# Designing a minibinder against L-dopachrome isomerase

The target is L-dopachrome isomerase from Alphaproteobacteria: MPYLTVYTNVEAEDMTRLSELAAELTAKVLHKPVSYVVTNFIYNEAMAFGGKAQNKGALVELKSIGLGDKDKFVAEITAFLSEKLQISNTQNIAIALTDAPAPYTACAGRTFG

The starting design is a helical minibinder of 89 residues: SSPEERAYRLVVRMALRWAKGRPGGKLPAEELSMVIYNGVSIVRNERGLSDEEFDAIVADHRRQLRDVRAPELERLLAEYERREAEELA

In silico complex, binder last:
């Protein structure tokens, strides 16, 4: 079960649509059905990048049982967010990846391990 | 062990955990699919499976486990644990 969260100080017109598109991207890269992906886009005006709140950016967190080709995911999510959120300085797209242990990952009221 | 055998052991362990709470000890197809993808994804991370290898292993495990119930899963898991103990001895 991949869990993707994107925090951004960019006001996007349709955060729901972005969440759906990001779920498709995540599923493609992780080679899992999109129905197993949980995505969350969160607008937060109180974010700073390079220590400055006027800088537009995004913080990405992905937790998954297996990360697959993590470098491919990083490249593709960065390109996606740069395009969709018009973030030209990709240094302001910060990504944290967690290879989640199955015993500490759950859905449907059960852990996987 | 091969990537297929490693993944199968992980999948069987997860499947047993989920099947014990189900009627007749059988996973619904969606739950079995989640368990298979998660187990094979662990092995992909360990071994660097190509997309083609990943898909082949998922399809194989889906065929092998489609109608398997908790008692058979217990037997399969016990067999893998026995083989592992023999290799360490």
């Amino acid at each position: 079960m991949p869990y993707l969260t994107v925090y951004t100080n960019v006001e996007a017109e349709d955060m729901t649509r972005l969440s759906e598109l990001a779920a498709e991207l995540t599923a493609k890269v992780l080679h899992k059905p999109v129905s197993y992906v949980v995505t969350n886009f969160i607008y937060n005006e109180a974010m700073a990048f390079g220590g400055k709140a006027q800088n537009k950016g995004a913080l990405v967190e992905l937790k998954s049982i297996g990360l697959g080709d993590k470098d491919k995911f990083v490249a593709e999510i960065t390109a996606f967010l740069s395009e969709k959120l018009q973030i030209s300085n990709t240094q302001n797209i910060a990504i944290a990846l967690t290879d989640a242990p199955a015993p500490y990952t759950a859905c449907a009221g059960r852990t996987f391990g | 062990s091969s990537p297929e055998e490693r993944a199968y052991r992980l999948v069987v362990r997860m499947a047993l955990r989920w099947a014990k709470g189900r009627p007749g000890g059988k996973l619904p197809a969606e739950e079995l699919s989640m368990v298979i993808y998660n187990g094979v994804s662990i092995v992909r991370n360990e071994r660097g499976l190509s997309d083609e290898e990943f898909d082949a292993i998922v399809a194989d495990h889906r065929r092998q486990l489609r109608d398997v119930r908790a008692p058979e899963l217990e037997r399969l898991l016990a067999e893998y644990e026995r083989r592992e103990a023999e290799e360490l001895a």

Binder helix 1 meets the target's C-terminal loop, from Cys107 to Gly113. Helix 2 lies across target Met1, Lys32, Pro33, Tyr36, Ile65 and Gly66 and reaches Asp99, while helix 3 sits against target His31.

The structures and binding effects described here, however plausible, are computed predictions rather than measurements. Each round mutates the incumbent, meaning the best design so far, and is compared with it.

## Helix 2 and the target's Lys32 to Tyr36 stretch

Round 1 tries Y37L+S41Y, and the pair scores far below the starting design. Binder Tyr37 originally rests against target Lys32, Pro33 and Tyr36, while Ser41 only grazes target Lys32, Ile65 and Gly66. The mutant cannot be placed on the target with confidence, so there are no new contacts to interpret. Leucine may be a poor substitute for a broad ring, or tyrosine may crowd the space around position 41, but the two effects cannot be separated.

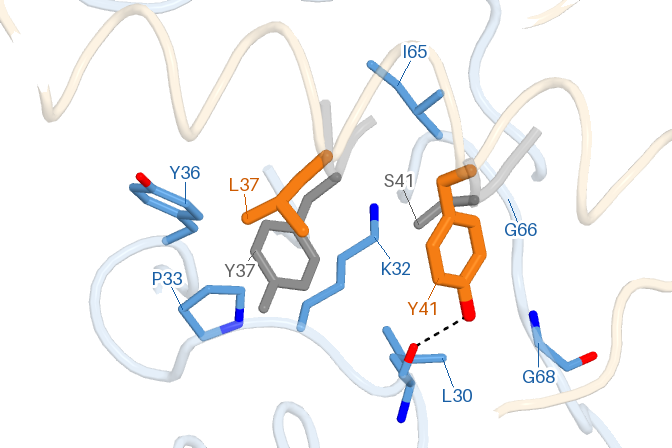
Y37L+S41Y near target Lys32, Pro33, Tyr36 and Ile65, with old side chains in gray, new ones in orange and target residues in blue. Each close-up shows one of several predicted models, with close polar atoms joined by dashes; some don't hold up in repeat predictions, and the text doesn't count them.

In round 2, S33G leaves the score essentially unchanged. Binder Ser33 hydrogen-bonds to target Tyr36, which glycine hardly reaches. Meanwhile binder Met34 gains a backbone hydrogen bond to that tyrosine, and binder Arg44 settles against target Gly68. These gains may offset the loss, and the starting design stays the incumbent.

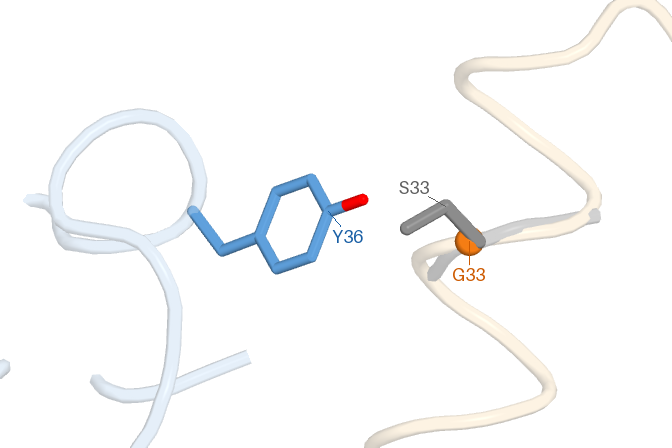
S33G beside target Tyr36.

## Around target His31 and Tyr36

Round 3 brings E30F+F54Y, which the calculation favors, making it the new incumbent. On helix 2, binder Glu30 only skims target Ser35 and Tyr36, whereas Phe30 makes a backbone hydrogen bond with Tyr36. On helix 3, Tyr54 keeps the packing that Phe54 had against target His31 and adds a hydrogen bond to its backbone, something phenylalanine has no hydroxyl for.

Elsewhere, binder Met34 reaches target Phe112, and binder Arg44 and Asn45 engage target Gly68, although binder Asn38 loses its hydrogen bond to target Lys32. This round alone cannot divide the credit between the mutations.

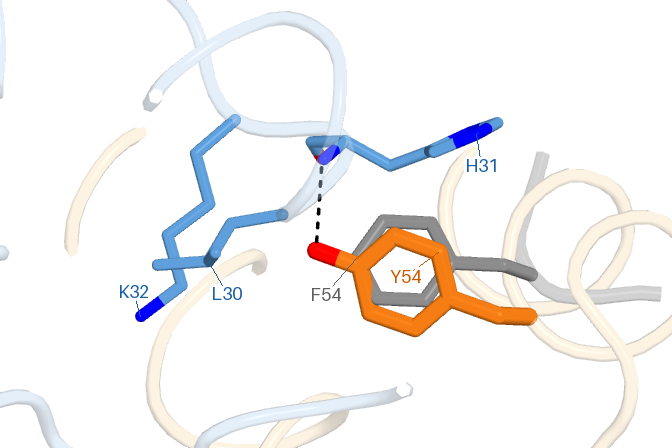
F54Y beside target Leu30, His31 and Lys32.

D55A, in round 4, is predicted to impair binding severely. Binder Asp55 on helix 3 hydrogen-bonds to target His31, and alanine keeps no stable contact with the target. A carboxylate is a good acceptor for a histidine ring NH, and the size of the drop suggests that this pairing anchors the helix.

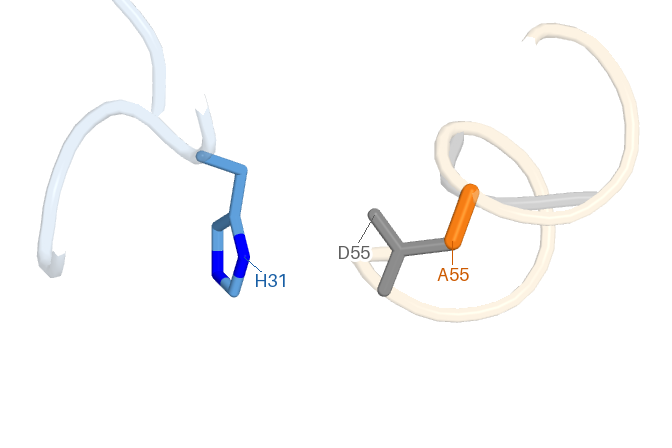
D55A beside target His31.

Round 5 combines L10I+Y54F, and the result is inferior by the score. Position 10 on binder helix 1 has no lasting target contact as either leucine or isoleucine. Phe54 still leans on target His31 but gives up the hydrogen bond to its backbone. That makes the hydroxyl the likelier explanation, though an effect of Ile10 within the binder cannot be excluded.

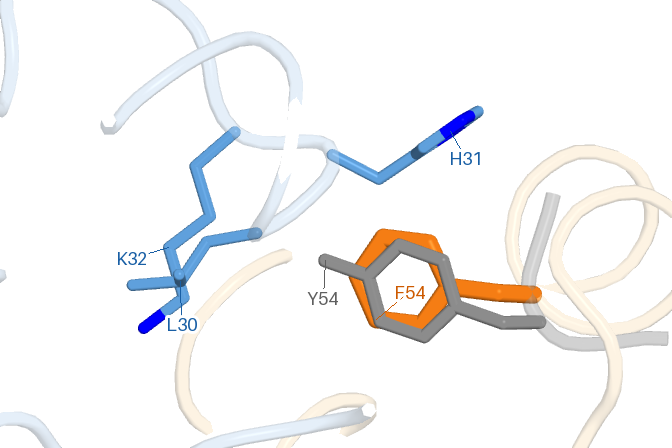
Y54F near target Leu30, His31 and Lys32.

Round 6 makes Y54F alone, and it too scores below the incumbent. Again the ring packing survives while the bond to the target His31 backbone goes. Binder Asp51 also loses its hydrogen bond to His31, and binder Trp18 its backbone bond to target Arg110, while binder Asn38 regains target Lys32. With the mutation isolated, tyrosine is the predicted preference here, probably because it offers packing and a hydrogen bond together.

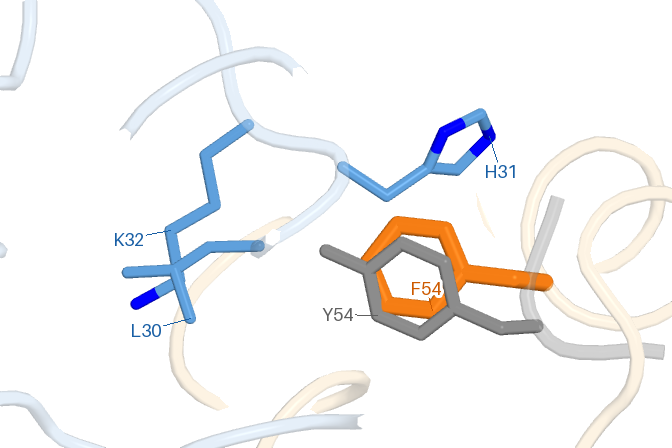
Y54F on its own, with target Leu30, His31 and Lys32.

## The start of helix 2 and the loop before it

Round 7 applies S33G to the design carrying Phe30 and Tyr54, and it is superior by the score, so it becomes the incumbent. As before, glycine gives up the serine's hydrogen bond and only brushes target Tyr36. This time binder Phe30 gains packing against target Ser35, while binder Trp18 loses its backbone bond to target Arg110 and binder Asn45 its bond to the target Gly68 backbone.

Removing the side chain may let the nearby phenylalanine sit closer, although the contacts do not fully explain the gain. Compared with round 2, this shows that a mutation's predicted value can depend on its background.

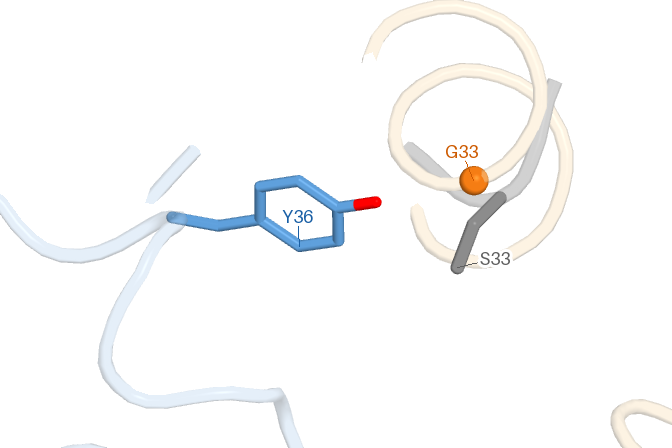
S33G next to target Tyr36.

With G21V in round 8, the calculation shows no real preference. Binder Gly21, in the loop after helix 1, has no persistent target contact, and valine adds packing against target Arg110. An extra contact need not raise predicted affinity, and here it may be offset by putting a branched residue in a flexible loop. Gly21 stays.

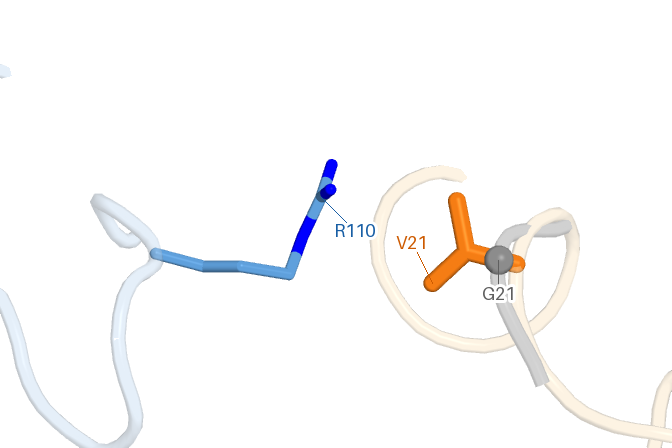
G21V beside target Arg110.

Round 9 tests F30Y+G33R, a combination the calculation strongly disfavors. Binder Tyr30 retains Phe30's packing and backbone hydrogen bond with target Tyr36 but no longer rests on target Ser35. Arg33, despite its length, makes only glancing contact with Tyr36, and binder Met34 loses its backbone bond to that residue. Extra bulk and polarity may keep this end of the helix from seating closely, but either mutation could be responsible.

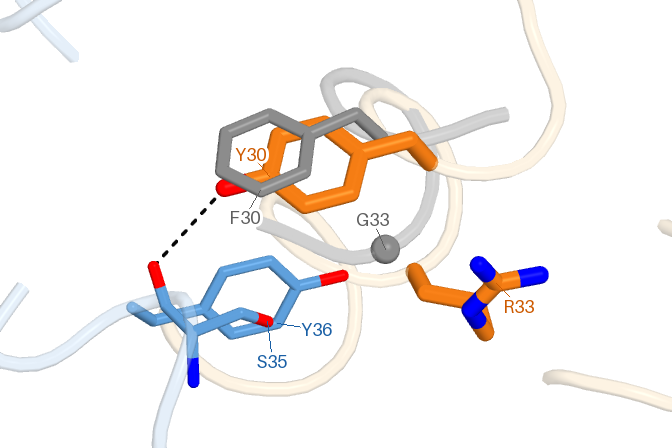
F30Y+G33R beside target Ser35 and Tyr36.

## The target's C-terminal loop and the His31 patch

R17D+W18L, in round 10, scores far below the incumbent. Binder Arg17 hydrogen-bonds with target Arg110, Thr111 and Gly113, largely through backbone atoms. Binder Trp18 spreads over target Ala108, Arg110, Thr111 and Phe112 and bonds to the Thr111 backbone.

After the change, Asp17 holds no stable contact and Leu18 only grazes Thr111. Aspartate is short and cannot donate to carbonyls as arginine does, and leucine lacks tryptophan's broad face and ring NH. Together they plausibly release helix 1 from the loop.

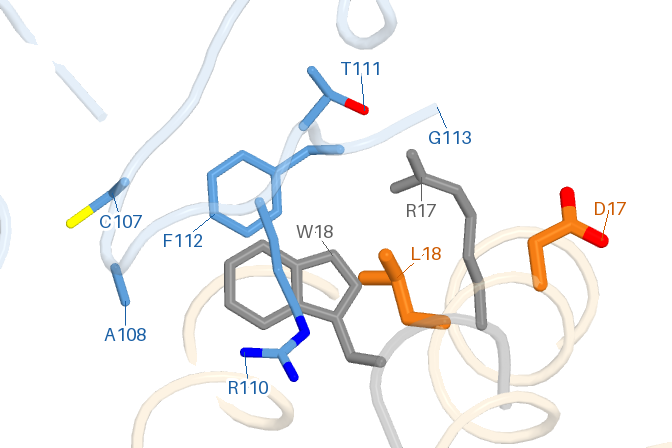
R17D+W18L along target Cys107, Ala108 and Arg110 to Gly113.

Round 11 makes W18R+V68A and is predicted to impair binding. Binder Arg18 hydrogen-bonds to the backbone of target Cys107, Arg110 and Thr111 and still lies against Arg110 and Phe112, but it loses tryptophan's packing on Ala108 and Thr111. It also puts a positive charge beside a target arginine. Polar bonds may not make up for the aromatic surface, although V68A, in a binder loop that stays clear of the target either way, could also contribute.

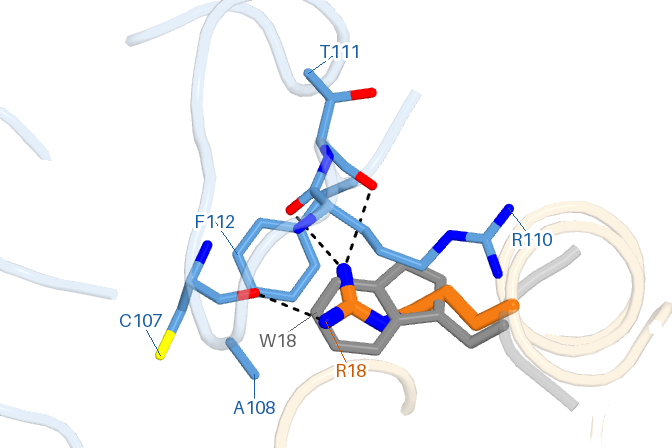
W18R against target Cys107, Ala108, Arg110, Thr111 and Phe112.

The calculation disfavors round 12's D51N. On binder helix 3, asparagine both hydrogen-bonds to and packs against target His31, just as aspartate does. Farther away, binder Met14 loses contact with target Phe112 and binder Trp18 regains its backbone bond to target Arg110. The local contacts do not explain the drop, though a charged acceptor may hold histidine more firmly than a neutral amide.

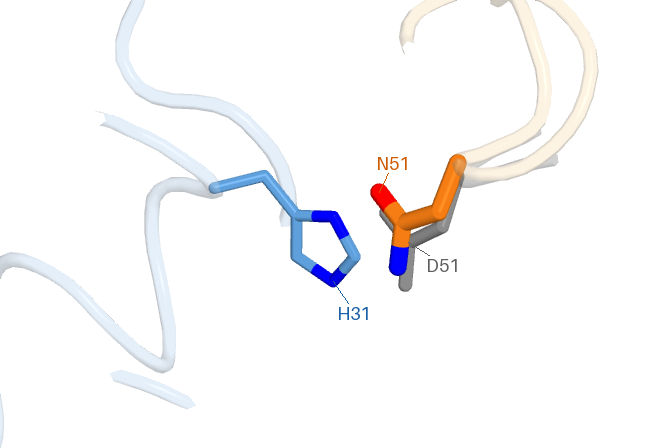
D51N beside target His31.

Round 13 pairs R17K+D51Y, which proves far inferior by the score. Binder Lys17 keeps arginine's hydrogen-bond partners but loses the packing on target Gly113. Binder Tyr51 still touches target His31 but no longer hydrogen-bonds to it, bonding instead to the target Val29 backbone and reaching target Asp69. Losing the carboxylate fits the result of round 12, but the lysine may share the blame.

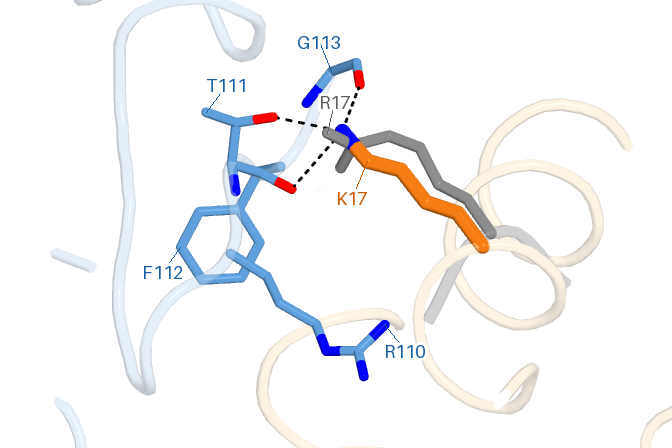
R17K beside target Arg110, Thr111, Phe112 and Gly113.

## Helix 2 along the target's Ile65 loop

In round 14, I42A+R44A is predicted to impair binding greatly. Binder Ile42 makes hydrophobic contact with target Ile65, which alanine scarcely reaches. Binder Arg44 bonds to the target Leu30 backbone and lies against target Gly68, and Ala44 does neither. Truncation also removes Arg44's positive charge from beside target Lys32, but any relief seems outweighed by the combined losses.

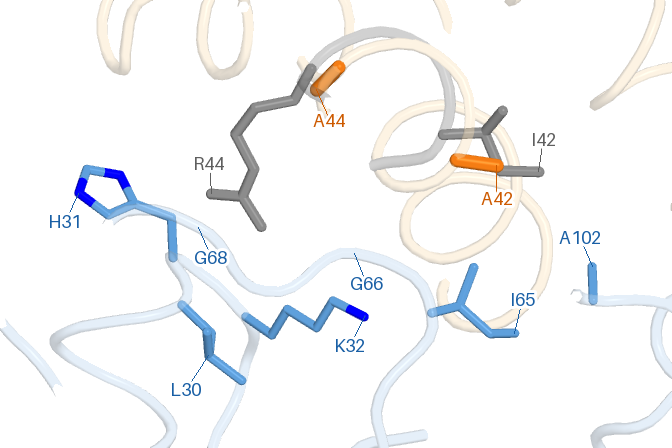
I42A+R44A near target Leu30, Lys32, Ile65 and Gly68.

Round 15 introduces N38F, which scores below the incumbent. Binder Asn38 hydrogen-bonds to the backbone of target Met1 while touching Ile65 and Phe112. Phenylalanine packs more widely, adding target Met1, Lys32 and Tyr36, but cannot make that bond, and binder Met34 loses its own contact with Met1. The ring may be covering a backbone group that needs a polar partner.

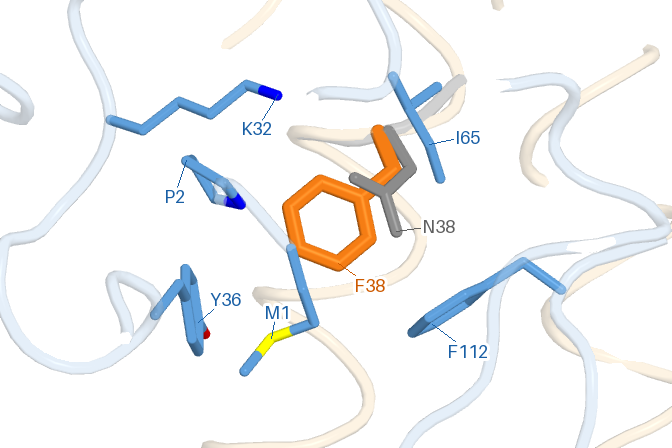
N38F among target Met1, Lys32, Tyr36, Ile65 and Phe112.

N45E, in round 16, is predicted to improve binding and becomes the incumbent. Binder Asn45 touches target Gly66 and hydrogen-bonds to target Asp99. The longer, charged glutamate instead bonds to the target Leu67 backbone and forms a salt bridge with target Lys70. It also rests against the like-charged Asp99, a cost that the new partners appear to outweigh. Elsewhere, binder Ser41 gains a hydrogen bond to target Lys32, binder Arg44 is no longer close to that lysine, and binder Trp18 recovers its backbone bond to target Arg110.

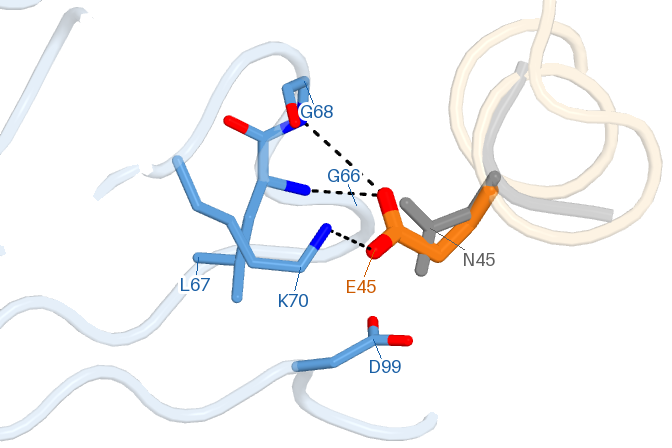
N45E near target Gly66, Leu67, Gly68, Lys70 and Asp99.

## The whole interface

The best design carries E30F+S33G+N45E+F54Y, scores far above the start and has a confidently predicted interface: SSPEERAYRLVVRMALRWAKGRPGGKLPAFELGMVIYNGVSIVREERGLSDEEYDAIVADHRRQLRDVRAPELERLLAEYERREAEELA

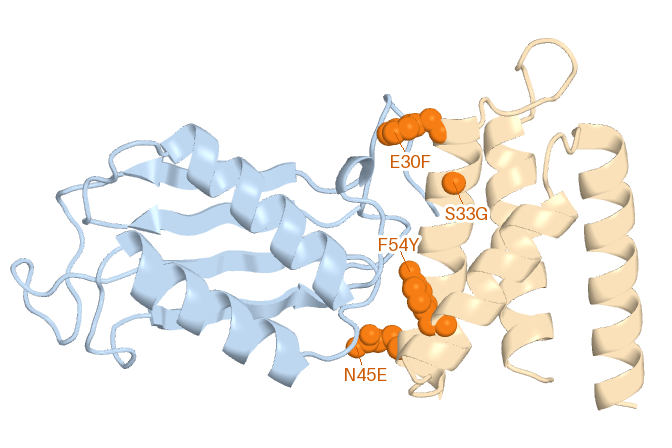
The final complex, with the target in pale blue, the binder in pale orange and side chains that differ from the start as orange spheres.

Around target His31, the predictions favor carboxylates at binder positions 51 and 55 and a tyrosine at 54 that both packs and hydrogen-bonds. On the target's C-terminal loop, they favor Arg17 as a long hydrogen-bond donor and Trp18 as a broad aromatic surface, though neither is tested alone.

Along binder helix 2, they favor a small polar amide at 38 for the target Met1 backbone, glutamate at 45 for target Lys70, and glycine at 33 when Phe30 lies against target Ser35 and Tyr36. Tyr37 with a small Ser41, hydrophobic Ile42 and long, polar Arg44 also look worth keeping, on the evidence of paired mutations only.

The calculations disfavor stripping charge or hydrogen bonds from around target His31, shortening the side chains that reach the Ile65 and C-terminal loops, and adding bulk at binder positions 30 and 33 together. They also warn against trading a hydrogen bond to the target backbone for wider hydrophobic contact at position 38.